# Redesigning a minibinder against guanylate kinase

The target is guanylate kinase from an unclassified Candidatus Omnitrophota.

Target sequence: MSSGQKSQTSGHLIIFSAPSGCGKTTIVDRLLKRHPDWVRSISVTTRSPRIGEKGGGDYYFVLASAFQKMNEGGELLESARVFDHYYGTPRAFVMEHLRSGKNVILTIDVQGMKKIKSALGSEAPLMTIFVLPPSLKVLRERLEGRKTESAEDIERRISAAQDEIKAATLYDFTVMNQSIEQTVAEIESFIEKKENERGDEHHALRST

Starting binder: MKRLEKYMTAAERELFRAEEEAIRISKATGKVYAPAYEEDEDGEILPETITIEPVEDPIRAEQWRLFFAEREKEIARRR

Every structure and outcome here is a computed prediction, not a measurement.

## 1. A10V, A36Y and R60K

Q: Binder A10, in helix 1, rests against target D153; binder A36, in strand 1, touches target I51; and binder R60, in helix 2, hydrogen-bonds to target E53's backbone. Suppose someone swaps in A10V, A36Y and R60K. Is that a predicted upgrade?

A: No, a large predicted downgrade, with no reliable binding pose. The bulky tyrosine may crowd target I51, but no replacement can be singled out. The starting design remains the running best.

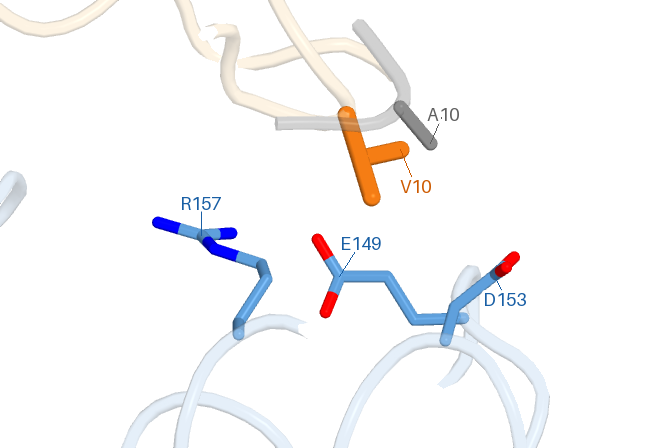
A10V near target E149, D153 and R157, with the old side chain gray, the new one orange and target residues blue. In every panel, a dashed line is a polar contact in that particular model; a bond that most other predictions lack is treated as absent in the text.

## 2. A36D

Q: Binder A36 lies against target I51. Is the A36D variant predicted to be a stronger or weaker binder than the running best?

A: Far weaker in the prediction, and it is dropped. No dependable pose emerges, plausibly because pressing a charged carboxylate against nonpolar isoleucine strips away its water without offering a partner.

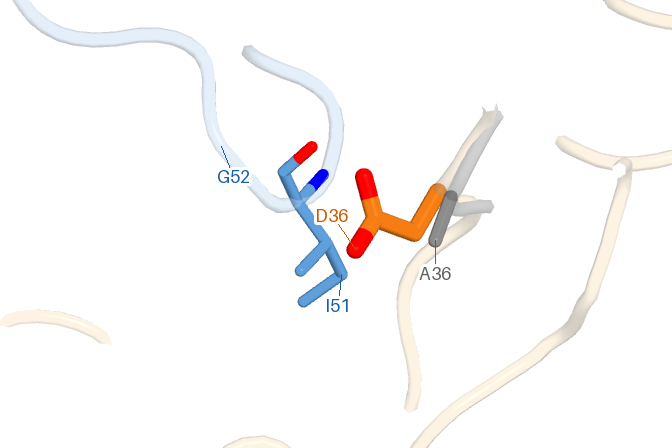
A36D beside target I51 and G52, with the variant overlaid on the earlier pose.

## 3. R13Q

Q: Binder R13, in helix 1, sits near target R156, another positive charge. If R13Q is adopted, is it worth keeping for predicted binding?

A: No, predicted binding declines. Glutamine removes the apparent repulsion and touches target F83, but binder E44 loses its salt bridge to target R157, and binder Y7 leaves target A160. Those losses may outweigh the local relief.

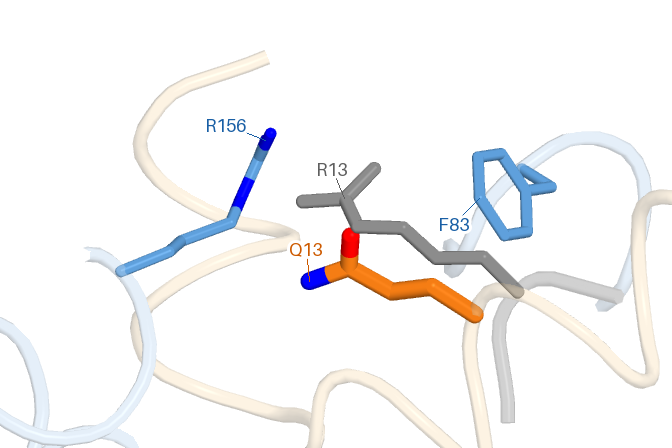
R13Q with target F83 and R156.

## 4. R60Q

Q: Binder R60 donates a hydrogen bond to target E53's backbone. Might the R60Q variant be expected to bind more poorly?

A: No; it is predicted to bind better and becomes the running best. Glutamine has no consistent target contact, so the benefit may be indirect. Binder R13, F16 and E19 gain contacts with target F83, Y87 and S48, respectively, while binder E74 and I75 leave target Y86 and D84.

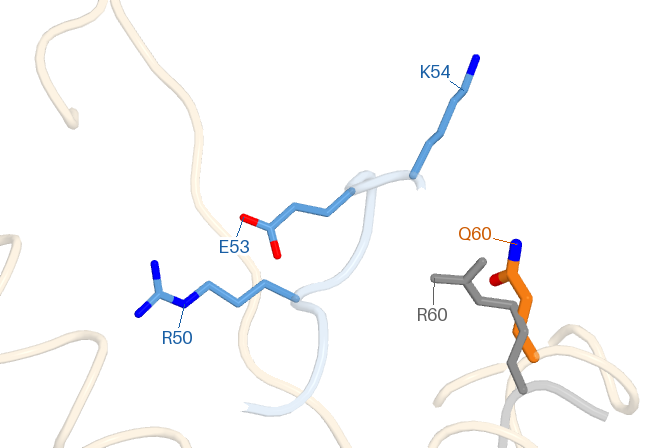
R60Q near target R50, E53 and K54.

## 5. R13N

Q: Binder R13 now leans on target F83, still near target R156. Suppose someone swaps in R13N. Does that upgrade predicted binding?

A: No, it is a large predicted downgrade. Asparagine only grazes target F83. Binder T9 and F16 lose target R157 and Y87, although binder E44 gains target S20. Together with R13Q, this suggests that arginine's reach, its charge or both matter here.

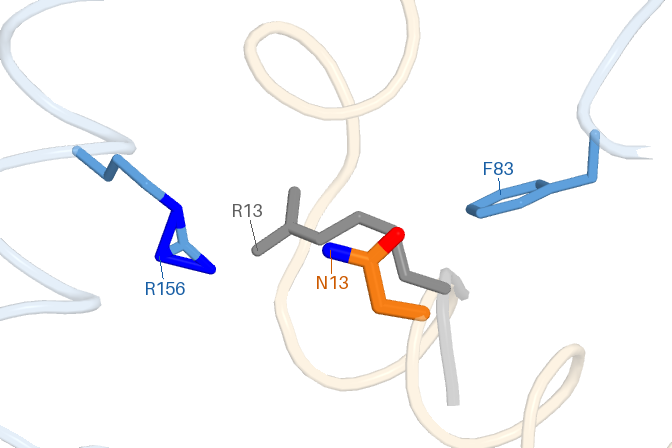
R13N with target F83 and R156.

## 6. L4M, T9N and A36D

Q: In the binder's opening loop, L4 touches target Q111 and makes a backbone hydrogen bond to target D109, while T9 meets target R157. Binder A36 contacts target I51. With L4M, T9N and A36D, is modelled binding stronger or weaker than the running best's?

A: Modelled binding is far weaker, with no trustworthy pose. A36D has already done this alone and may be sufficient explanation, leaving the other two replacements unresolved.

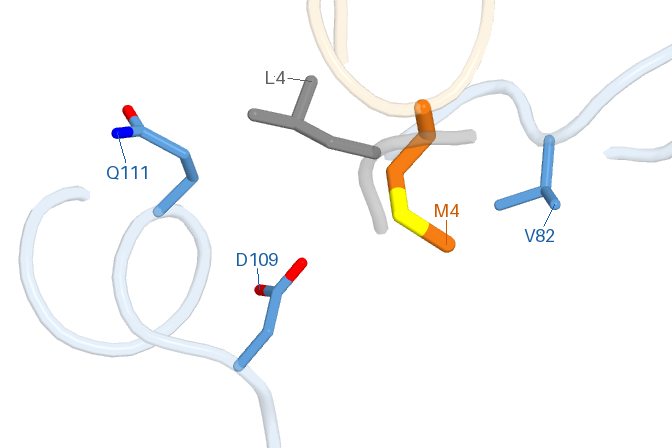
L4M near target V82, D109 and Q111.

## 7. A36D on the R60Q background

Q: Binder A36 still sits against target I51. If A36D alone is added to the running best, is it worth keeping for predicted binding?

A: No, predicted binding declines sharply, and again the binder cannot be placed with confidence. The same result in both backgrounds suggests that aspartate is too polar or too large for this spot.

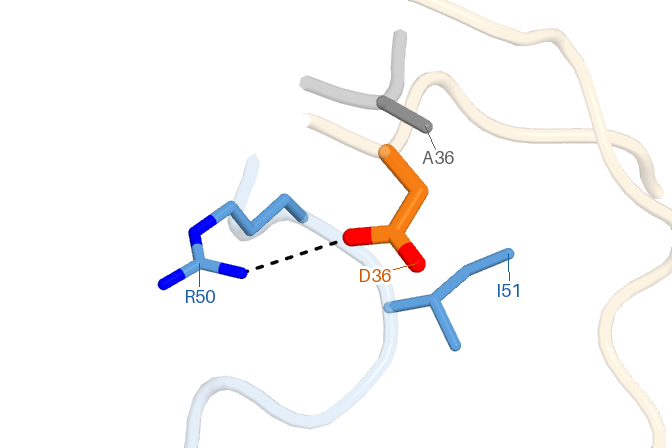
A36D beside target R50 and I51.

## 8. E19D, I23L and P35A

Q: In binder helix 1, E19 hydrogen-bonds to target S48 and H85, while I23 has no lasting target contact. Binder P35, in strand 1, touches target R50 and pairs backbones with target I51. Might the variant with E19D, I23L and P35A be expected to bind more poorly?

A: No; better binding is predicted, and all three replacements join the running best. Binder D19 forms a salt bridge with target R50, and binder A35 preserves the backbone pairing. Binder A34, F68 and R71 gain contacts with target R50, P49 and S48, respectively. A closer fit around this target loop may explain the gain despite some lost contacts, though no single replacement can claim it.

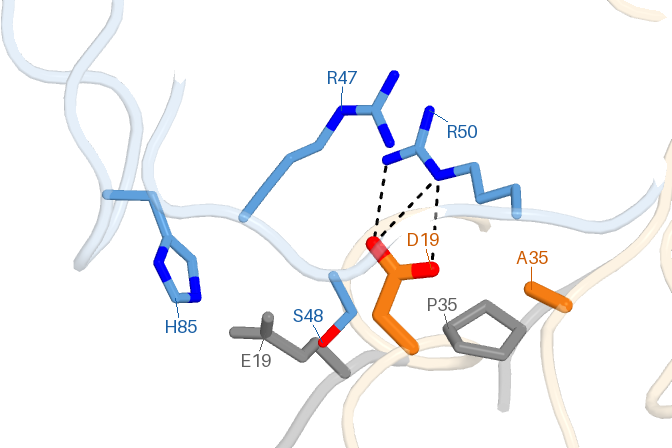
E19D and P35A with target R47, S48, R50 and H85.

## 9. F67Y

Q: Binder F67, in helix 2, nestles against target F61, V62 and L63. Suppose someone swaps in F67Y. Is an upgrade expected?

A: No, a downgrade is expected. Tyrosine hydrogen-bonds to target T46's backbone but keeps only L63 of the target's hydrophobic patch, and binder R71 loses its bond to target S48. Accommodating the hydroxyl probably costs useful nonpolar packing.

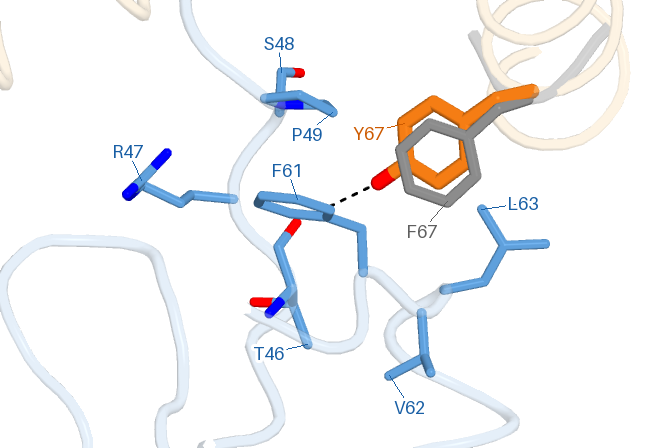
F67Y among target residues including T46, F61, V62 and L63.

## 10. E5Y

Q: Binder E5, in the opening loop, touches target F83. Is the E5Y variant a stronger or weaker predicted binder than the running best?

A: Neither; it is predicted to be about on par, so E5 stays. Tyrosine meets target D109 instead, and binder Y7 gains target R156 and R157. This loop may have several comparable arrangements.

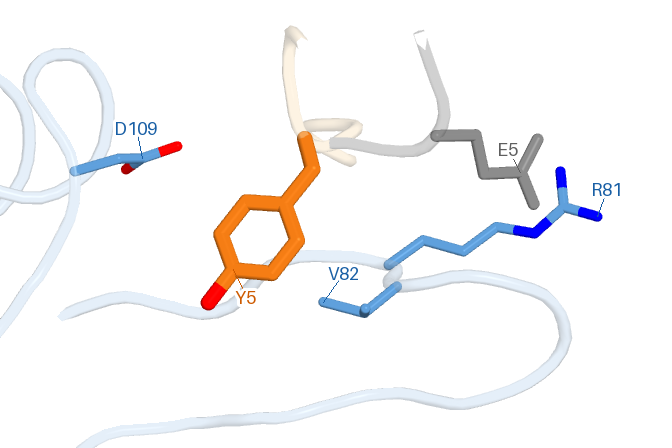
E5Y near target R81, V82 and D109, with the old binder overlaid on the new pose.

## 11. E44N, E48S and E53R

Q: Binder loop residue E44 hydrogen-bonds to target G21's backbone, touches target R146 and forms a salt bridge with target R157. Binder E48, in the same loop, and binder E53, in strand 2, only brush target T148 and I51, respectively. If E44N, E48S and E53R are adopted, are they worth keeping?

A: Not especially; predicted binding barely changes, and they are left out. Binder N44 hydrogen-bonds to target G21 and R157, perhaps compensating for the salt bridge. The new serine and arginine have little target contact.

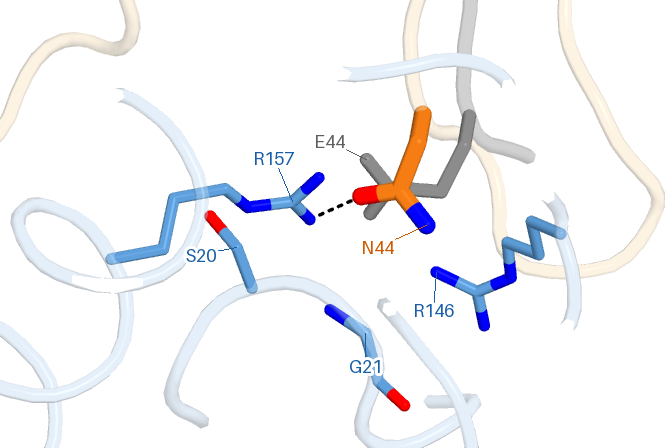
E44N with target S20, G21, R146 and R157.

## 12. T9N, D19Q and F68M

Q: Binder T9 touches target R157, binder D19 pairs with target R50, and binder F68, in helix 2, covers target S48 and P49. Might the variant with T9N, D19Q and F68M be expected to bind more poorly?

A: Yes, far poorer binding is expected, with no credible pose. Glutamine cannot form the salt bridge and methionine lacks a flat aromatic face. Either could contribute, as could T9N.

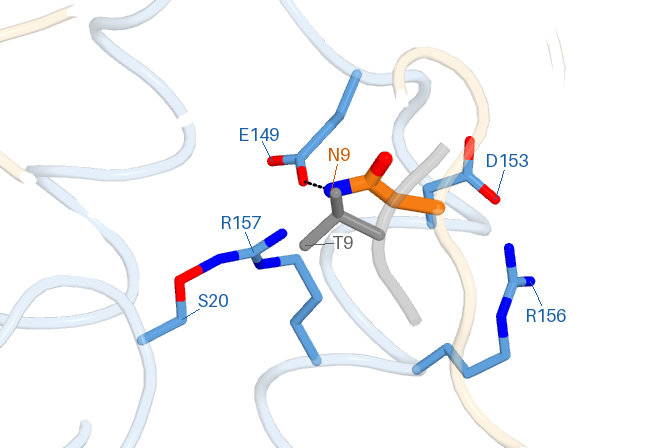
T9N near target S20, E149, D153, R156 and R157.

## 13. F16Y

Q: Binder F16, in helix 1, sits among target R47, V82, F83 and Y87. Suppose someone swaps in F16Y. Is that a predicted upgrade?

A: No, the prediction is more of a wash, and F16 stays. Tyrosine retains those neighbors, adds target H85 and hydrogen-bonds to target Y87. The new bond may merely repay the cost of taking the hydroxyl out of water.

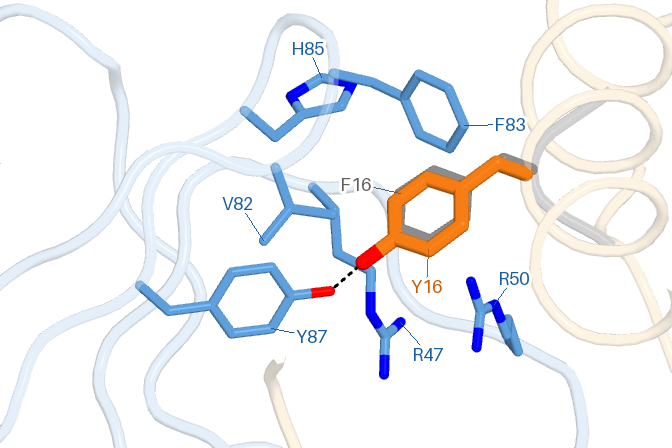
F16Y among target R47, R50, V82, F83, H85 and Y87.

## 14. E44D, E53Y and E70R

Q: Binder E44 engages target G21, R146 and R157; binder E53 grazes target I51; and binder E70, in helix 2, touches target L63. With E44D, E53Y and E70R, is predicted binding stronger or weaker than the running best's?

A: Weaker, by prediction. Aspartate forms salt bridges with both target arginines, tyrosine rests on target I51, and the new arginine keeps target L63. Binder I45 loses its backbone hydrogen bond to target R146, but otherwise the contacts do little to explain the decline.

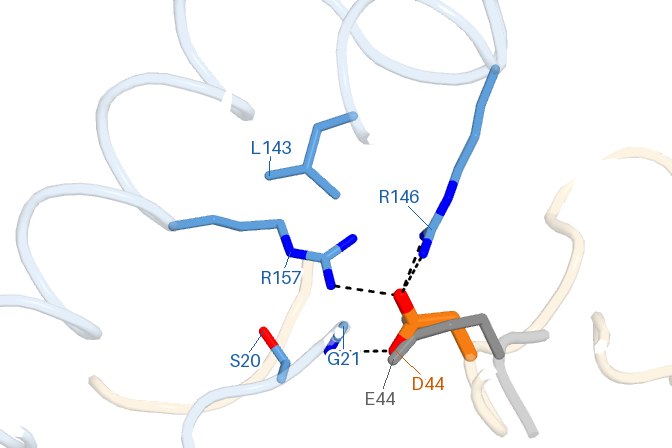
E44D with target S20, G21, L143, R146 and R157.

## 15. E5S

Q: Binder E5 lies against target F83. If E5S is adopted, is it worth keeping for modelled binding?

A: Not especially; modelled binding hardly moves, so E5 remains. Serine meets target D109, and nearby loop residues gain contacts. Similar outcomes with glutamate, tyrosine and serine suggest a tolerant position.

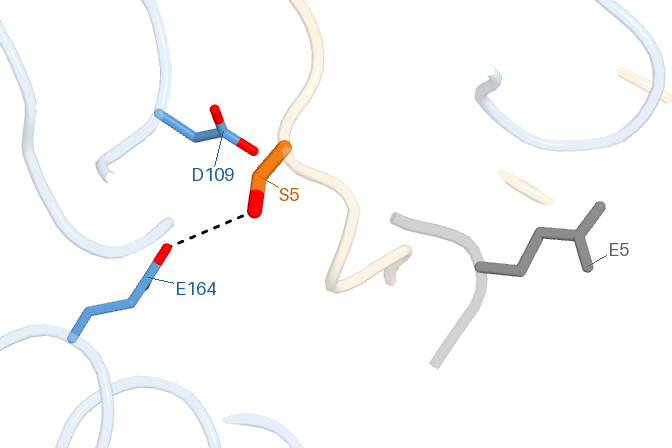
E5S near target D109 and E164, with the old binder overlaid on the new pose.

## 16. E74Q

Q: Binder E74, in helix 2, now hydrogen-bonds to the backbone of target A64 and S65 and to that serine's side chain. Might the E74Q variant be expected to bind more poorly?

A: Yes, poorer binding is expected. Glutamine keeps only the side-chain bond, and binder E41, F68 and R71 lose contacts with target T26, P49 and S48. A carboxylate probably suits the backbone NH groups at the start of this target helix better than a neutral amide does.

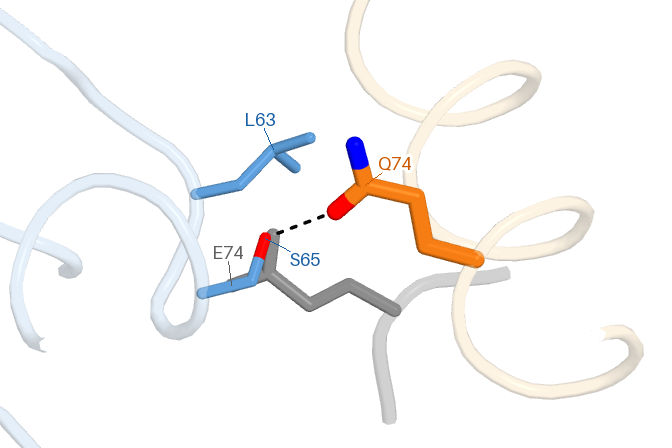
E74Q near target L63 and S65, with the old binder overlaid on the new pose.

## 17. Q60S

Q: Binder Q60 only skims target E53. Suppose someone swaps in Q60S. Does that upgrade computed binding?

A: No, it is a computed downgrade. Serine makes no stable target contact. Binder D19 and A34 lose packing against target R50, and binder F68 leaves target S48, while binder W64 and F67 gain contacts. The effect seems indirect, perhaps through how the binder sits around this target loop.

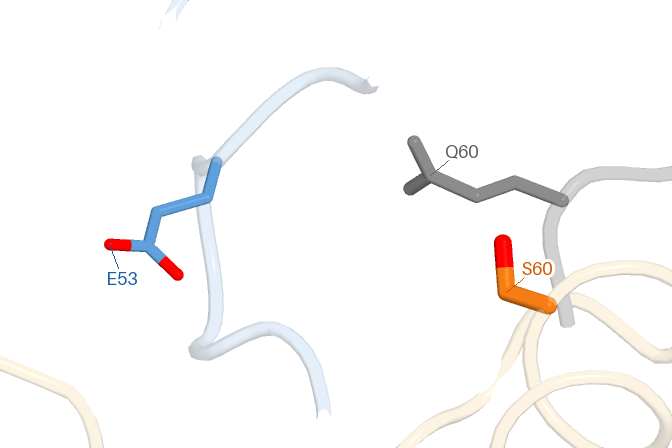
Q60S near target E53.

## 18. E74Y

Q: Binder E74 hydrogen-bonds to target A64 and S65. Is the E74Y variant predicted to be stronger or weaker than the running best?

A: It is predicted to be far weaker. Tyrosine lies against target A64 and Y86 without those hydrogen bonds. Binder E70 picks up bonds to target S65, but binder F68 and R71 lose target P49 and S48, as with E74Q. Added bulk appears to be no substitute for the carboxylate.

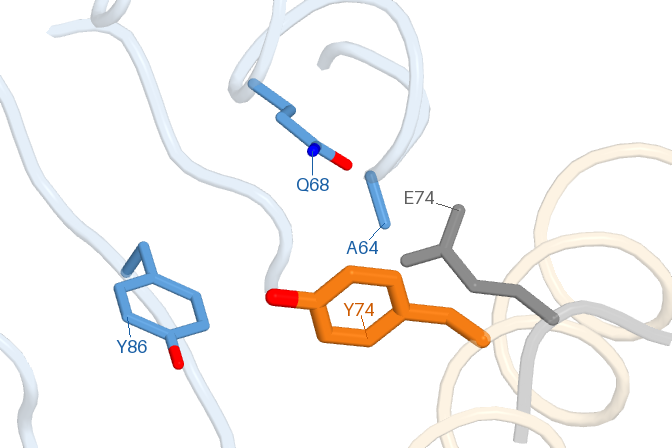
E74Y near target A64, Q68 and Y86, with the old binder overlaid on the new pose.

## The final design

The overall best is variant 8, which carries E19D, I23L, P35A and R60Q. It is predicted to bind far better than the start, with a confidently modelled interface.

Final binder: MKRLEKYMTAAERELFRADEEALRISKATGKVYAAAYEEDEDGEILPETITIEPVEDPIQAEQWRLFFAEREKEIARRR

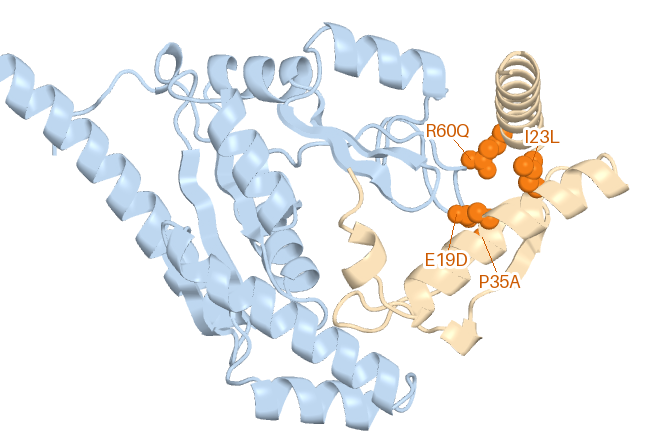
The final complex, with the target pale blue, the binder pale orange and side chains that differ from the start as orange spheres.

## What this target wants from a binder

The predictions favor a close fit around the target loop from T46 to I51. Binder position 36 does best with small, nonpolar alanine against target I51, beside the backbone pairing at binder position 35. Acidic binder D19 and aromatic W64 and F68 also engage this loop, though none is tested alone.

Elsewhere on the binder, the predictions favor phenylalanine at 67 for the hydrophobic patch, glutamate at 74 to cap the target helix, arginine at 13 beside target F83, and glutamine at 60 despite its scant contact. Binder position 16 accepts phenylalanine or tyrosine, and position 5 tolerates quite different side chains.

They disfavor aspartate at binder position 36, shorter neutral amides at 13, serine at 60, an added hydroxyl at 67, and glutamine or tyrosine at 74. Overall, they favor preserving the surrounding fit over adding one hydrogen bond or removing one apparent charge clash.